# A minibinder against 7,8-dihydroneopterin aldolase

The binder covered a surface of loops, strand segments and a short helical stretch on 7,8-dihydroneopterin aldolase from a Gammaproteobacteria bacterium. All structures and binding outcomes here were computed by a model, not measured.

Target sequence: MDKIFLKNLEVETVIGIWEWEKRLPQKVVFDLELSTDIKVAADSDSIDDALDYKAVAKRIKAIVADHQFELIETLAETIAQTILNEFDVSWLKLKVSKPFAIRDSENVGLIIERTKQEA

Starting binder, a helical protein of 72 residues: GRESAWNIYLRLRRIFKQFEAGGDDEDIIESLRYVVKGLRERGMNREVVREFLEHMADDDDFDEYIEEALSQ

Predicted structure:
Amino acid sequence: MDKIFLKNLEVETVIGIWEWEKRLPQKVVFDLELSTDIKVAADSDSIDDALDYKAVAKRIKAIVADHQFELIETLAETIAQTILNEFDVSWLKLKVSKPFAIRDSENVGLIIERTKQEA
Amino acid sequence: GRESAWNIYLRLRRIFKQFEAGGDDEDIIESLRYVVKGLRERGMNREVVREFLEHMADDDDFDEYIEEALSQ
């Protein structure tokens, strides 16, 4: 399976349930793998045939900017379903990380893997 | 102006490293007071600041520094 990846997309946002979390924006970090078929773009050498990963990154930033999520689980699922529904992507793997959540850890977060469901 | 939320987190991470390394008590307390000031400037009262710092440190041995930093 061919994939495009996006590593270390950093977004500052308010996330969490605690009173202090509402007053201190956190850096949330996204790592994303997206299914693609590179042969079409490679055969044509045309940008129109390639997955628009810039648009994906912009969409993630918009989701984060438009909503205040309490749980990274909800944030991750919302991103995954939005990308699968709006882009020609049949599978994705998404990691959502919070770098300052645990004192002795570089980061903590979750990893989800999702496939597009047929309509 | 007001110190960014990111810089507050970075300062706190450095303070925990100093504490773990057995750093000077007064240096740790002074550094923590700057963090407290930054949090207070963002509208956190003393109790919310204490809750945040206790949560982030998750270490009873650090609580004495927190109380000292909040006392003045």

At the start, the binder's first helix lay across target residues L24 to K27, P99 and F100. Its second helix touched the target's L24, and its third ran past the target's W20 toward R103. Each variant was compared with the parent, the best design up to that point.

## Y9F

The binder's Y9, in helix 1, rested against the target's L24, Q26 and F100. With phenylalanine there, the model rated binding far more likely, and this variant became the parent. The ring now packed on the target's W20, L24 and Q26, while the backbone of binder G43 gained a hydrogen bond to target R23. Losing the hydroxyl probably let the ring settle into a largely nonpolar site.

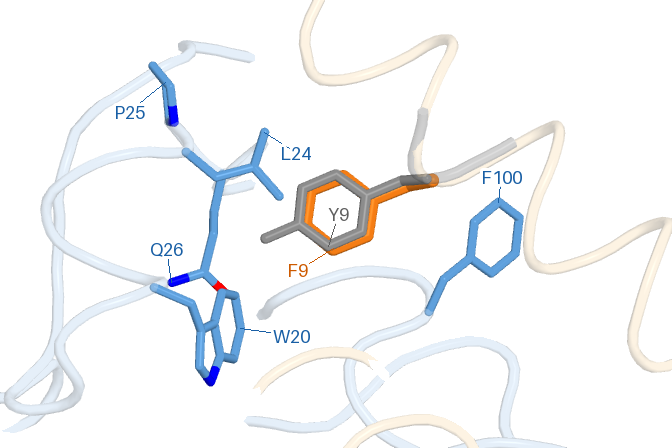
Y9F beside target W20, L24, P25, Q26 and F100, with the old side chain in gray, the new one in orange and target residues in blue. Each close-up shows one of several predicted models, with close polar atoms joined by dashes; some don't hold up in repeat predictions, and the text doesn't count them.

## F52M and A57E

In helix 3, F52 packed on the target's W20 and L24, and the backbone of A57 hydrogen-bonded to target R103. The double mutant was less likely to bind, by the model. M52 kept the same partners and E57 formed a salt bridge with R103, but binder F16 and D59 lost their contacts with that arginine. The cost could have come from the missing ring or the rearrangement around R103.

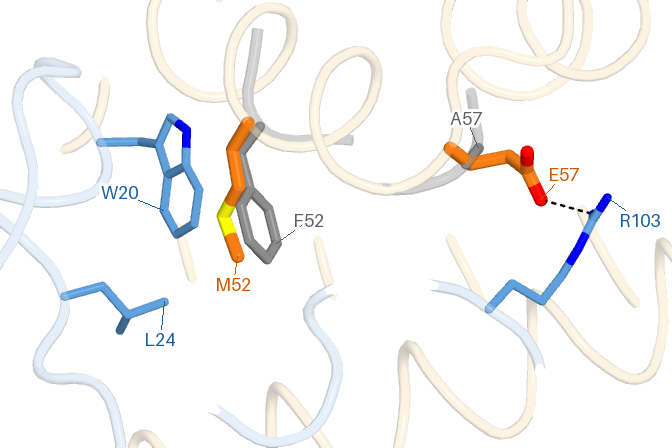
F52M and A57E with target W20, L24 and R103.

## L39R

L39, in helix 2, lay against the target's L24. Arginine lowered the predicted chance of binding. It hardly reached L24, and helix 1 lost contacts with target P25 and Q26 while gaining others. A long, charged side chain was probably a poor cover for the target's leucine.

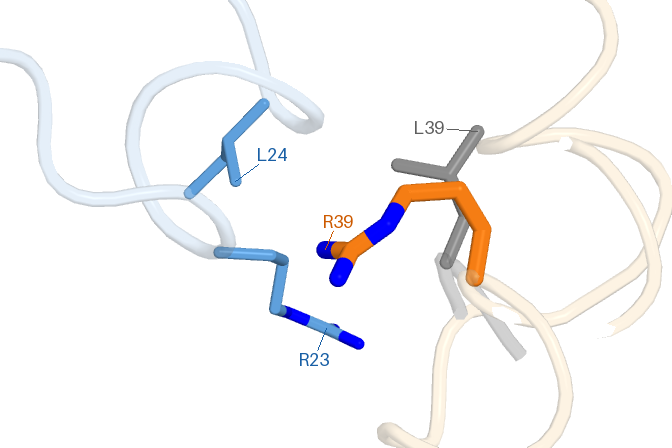
L39R near target R23 and L24.

## E20D and L39R

This variant combined L39R, at the contact with target L24, with a shortening of binder E20, which formed a salt bridge with target R103. Binding again came out less likely in the model. D20 kept the bridge and remained near the like-charged target D104, while R39 only grazed L24. Since L39R had been unfavorable alone, the role of E20D was unclear.

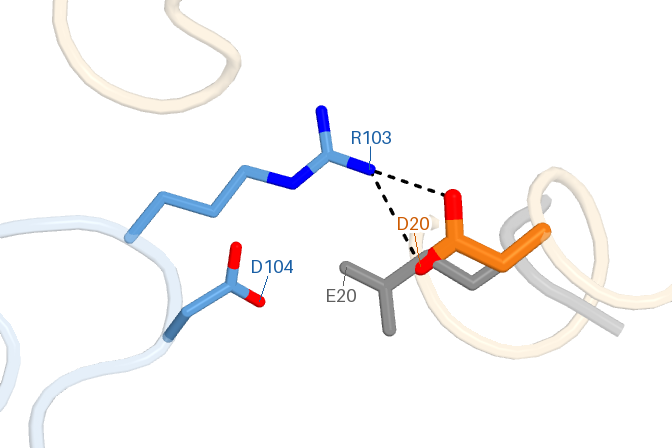
E20D with target R103 and D104.

## M56I

M56, in helix 3, only brushed the target's F100, A101 and R103. Isoleucine made the design far less likely to bind, according to the model, which found no reliable placement for the binder. Such light contacts did not explain the drop, though branching next to the backbone may have disturbed the helix or its packing.

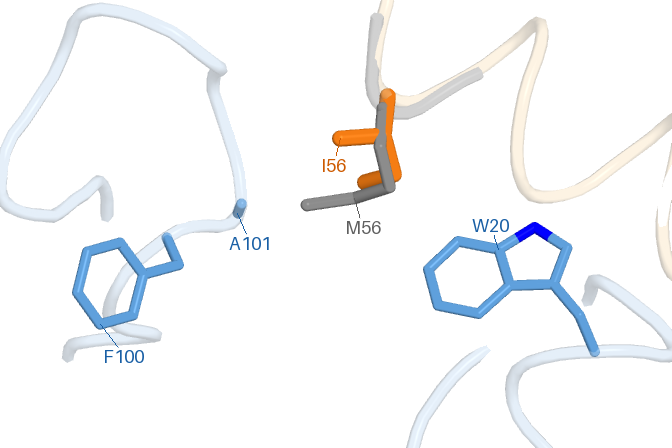
M56I near target W20, F100 and A101.

## F9E

Glutamate replaced the ring that packed on the target's W20, L24 and Q26. The predicted likelihood of binding fell sharply, and no dependable bound structure emerged. Burying a charge among nonpolar side chains was probably too costly.

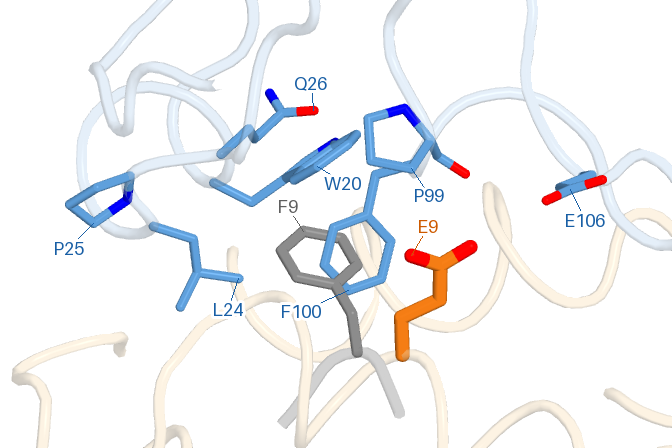
F9E amid target W20, L24, P25, Q26, P99, F100 and E106.

## F9I

The same ring, set against target W20, L24 and Q26, was changed to isoleucine. The model judged this variant less likely to bind. I9 packed only on target F100, and a new hydrogen bond from binder R13 to the backbone of target S105 did not make up the loss. Being nonpolar was apparently not enough without phenylalanine's reach and flat face.

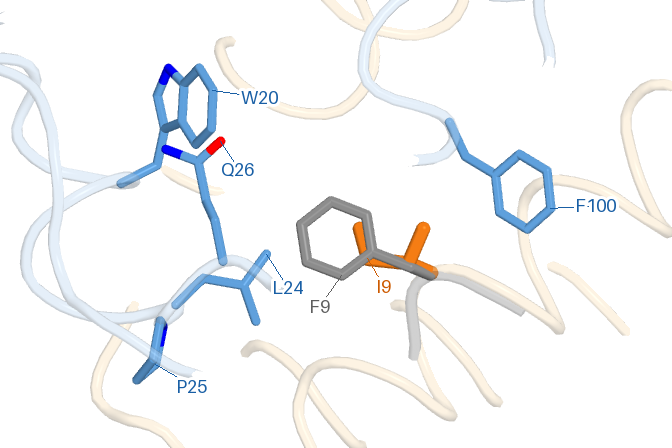
F9I with target W20, L24, P25, Q26 and F100.

## A5S and R42Y

A5, in helix 1, packed on the target's L24 and P25, while R42, in helix 2, skimmed target R23, L24 and P25. Together the mutations made binding more likely in the model, and both were carried forward. S5 kept the packing and added hydrogen bonds to target E12 and the backbone of P25. Y42 settled onto L24 and P25. Either the new polar bonds or the aromatic cover could have supplied the gain.

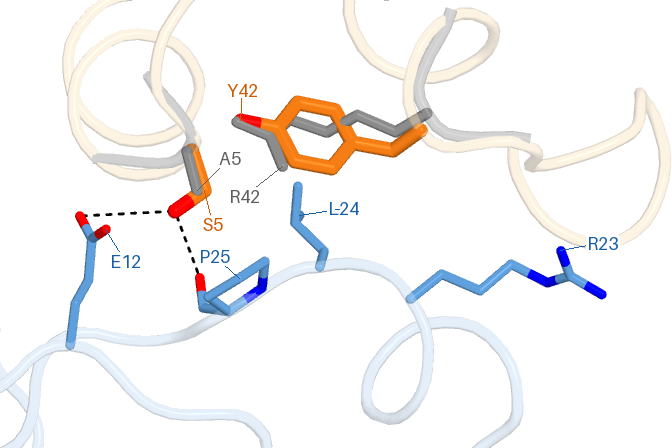
A5S and R42Y with target E12, R23, L24 and P25.

## S5P

S5, which hydrogen-bonded to target E12 and the P25 backbone and packed on L24 and P25, became proline. By the model, the result was much less likely to bind. P5 touched all three residues but made neither hydrogen bond. Alanine had lacked those bonds too, so proline's rigid backbone may also have strained the start of the helix.

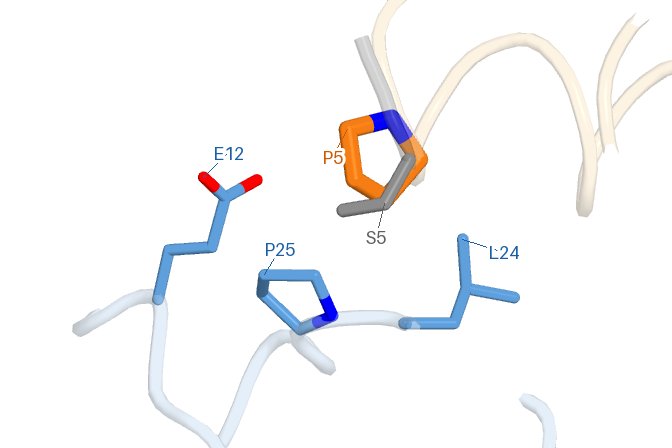
S5P with target E12, L24 and P25.

## H55Q

H55, in helix 3, packed on the target's W20. Glutamine left the predicted chance of binding about the same, and the parent was retained. Q55 touched target W18 and hydrogen-bonded to W20, and binder E51 gained contacts with both. One polar side chain seemed able to stand in for another here.

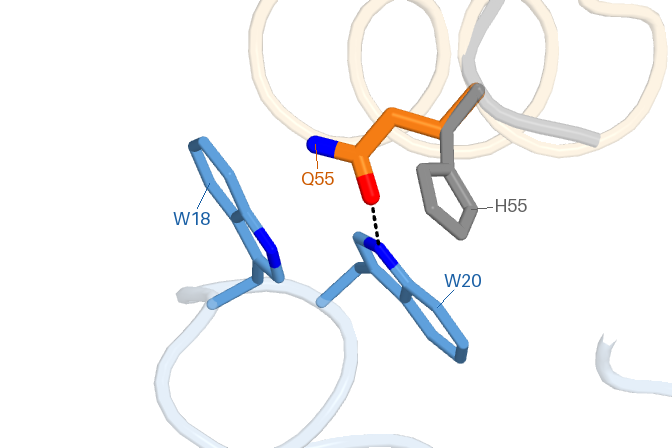
H55Q beside target W18 and W20.

## M56Q

M56, with its faint contacts to target F100, A101 and R103, was changed to glutamine. The model found this variant more likely to bind, and it became the parent. Q56 itself still made only glancing contacts, now including target W20. Elsewhere, binder F9, M44 and E51 gained packing on target W20, L24 and W18 respectively, while binder D59 lost its salt bridge to R103. The benefit may have been indirect, with glutamine, unbranched near the backbone like methionine, letting other residues seat better.

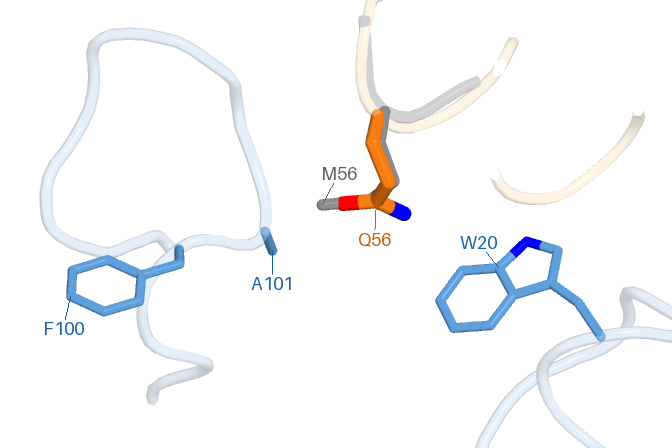
M56Q near target W20, F100 and A101.

## F19W and V48I

Binder F19, in helix 1, scarcely met target R103, and V48, in helix 3, packed on target E19 and W20. Enlarging both gave a design less likely to bind, by the model. W19 remained peripheral, I48 additionally reached target R23, and the salt bridge to R103 passed from binder D61 to D59. These contacts did not show which mutation was responsible.

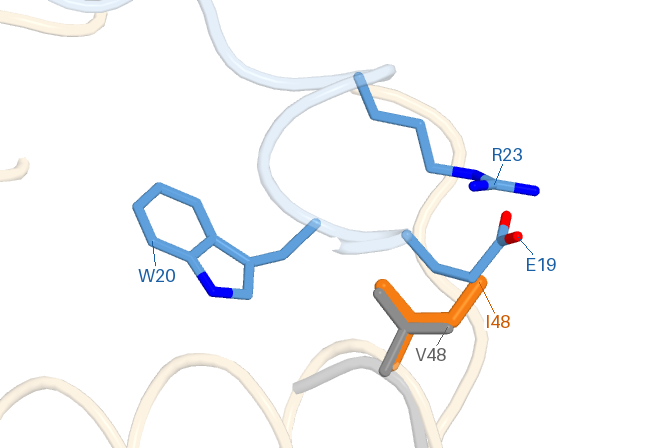
V48I with target E19, W20 and R23.

## E20D and H55Q

In this parent, binder E20 paired with target R103, and H55 packed on target W18 and W20 and hydrogen-bonded to W20. Changing both reduced the modelled likelihood of binding. D20 kept its salt bridge but sat near target D104, and Q55 kept the hydrogen bond but packed only on W18. Binder E51 lost a bond to the backbone of target E19, and binder D61 lost its bridge to R103. H55Q had been neutral only in an earlier parent, so the drop could not be assigned to E20D.

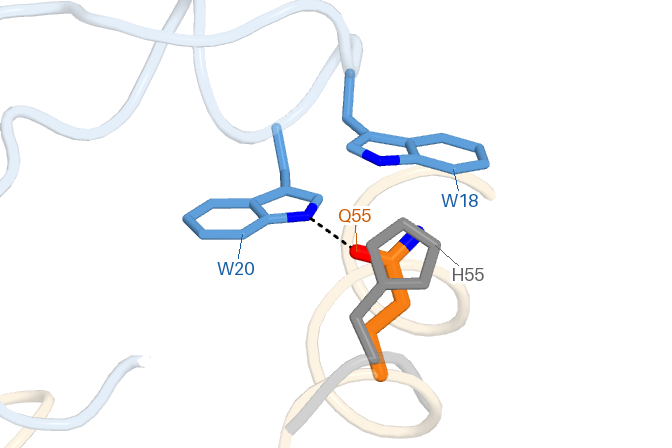
H55Q with target W18 and W20.

## S5P and H55Q

S5 packed on target L24 and P25 and bonded to the P25 backbone, while H55 lay against target W18 and W20. With both replaced, the model considered binding less likely. P5 lost the hydrogen bond, Q55 no longer packed on W20, and binder L39 came away from L24. Proline was the likelier cause, given its earlier effect alone.

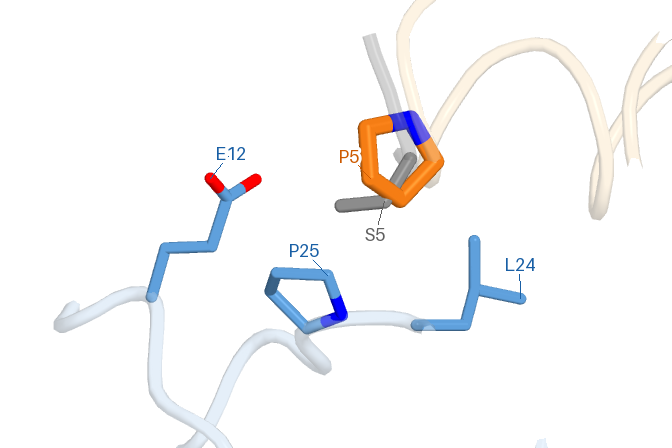
S5P near target E12, L24 and P25.

## F9H

Histidine took the place of F9 and its contacts with target W20, L24 and Q26. Binding became far less likely in the prediction. H9 touched only target F100, and binder S5, H55 and D61 each lost a contact. As with tyrosine, a ring bearing polar atoms seemed ill-suited to this site.

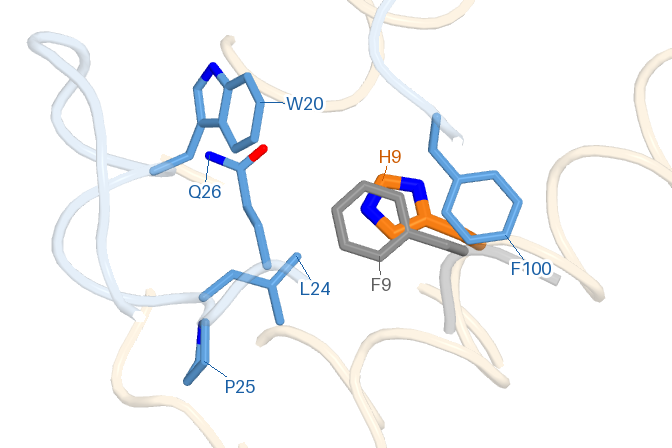
F9H with target W20, L24, P25, Q26 and F100.

## E51R

E51, in helix 3, packed on the target's W18 and W20 and hydrogen-bonded to the backbone of target E19 and W20. The charge reversal was much less likely to bind, by the model. R51 retained only the packing on W20, and binder F9 and H55 each lost an interaction with that tryptophan. The carboxylate had probably accepted bonds from backbone NH groups at the start of the target's helix, which arginine cannot do.

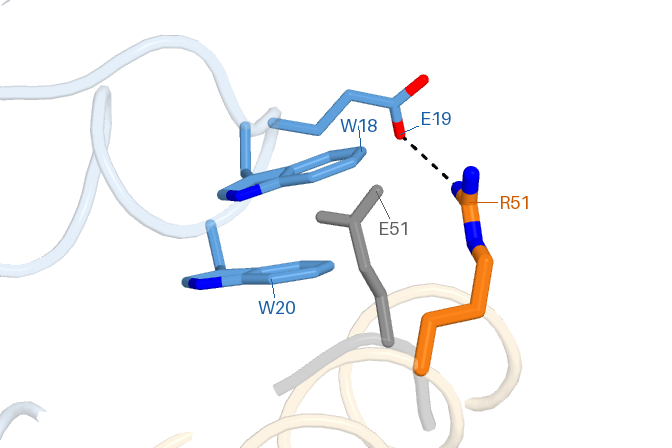
E51R beside target W18, E19 and W20.

## The final design

The best design overall carried A5S, Y9F, R42Y and M56Q. The model placed it confidently and rated it far more likely to bind than the starting binder.

Final sequence: GRESSWNIFLRLRRIFKQFEAGGDDEDIIESLRYVVKGLREYGMNREVVREFLEHQADDDDFDEYIEEALSQ

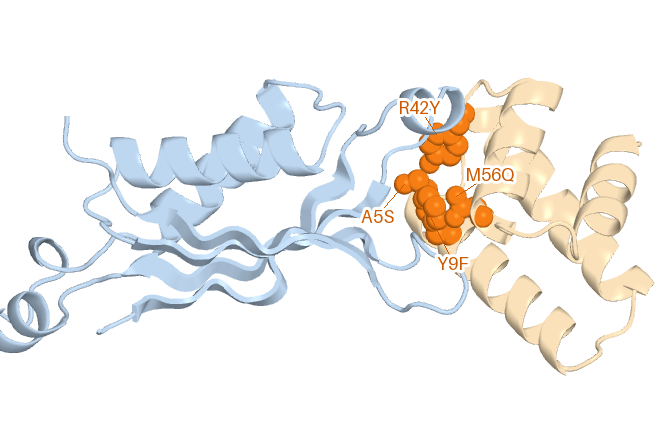
The final complex, with the target in pale blue, the binder in pale orange and side chains that differ from the start as orange spheres.

## What this target wants from a binder

The predictions favored close, nonpolar cover of the target's W20 and L24. Binder F9, M44 and F52 touched both, with L39 adding to the cover of L24. Position 9 was demanding: phenylalanine outperformed tyrosine, isoleucine, histidine and glutamate. Nearby, binder W6, L10 and R13 covered target F100.

Around that core, the model preferred glutamate at binder position 51, facing the target backbone at E19 and W20, and the pairing of S5 with Y42 near target P25. Glutamine was favored at position 56, and position 55 accepted histidine or glutamine when changed alone. Binder E20 and D61 supplied acidic partners for target R103, though their value was never tested in isolation.

The predictions argued against proline at binder position 5, arginine at 39 or 51, isoleucine at 56, and polar or charged groups at 9.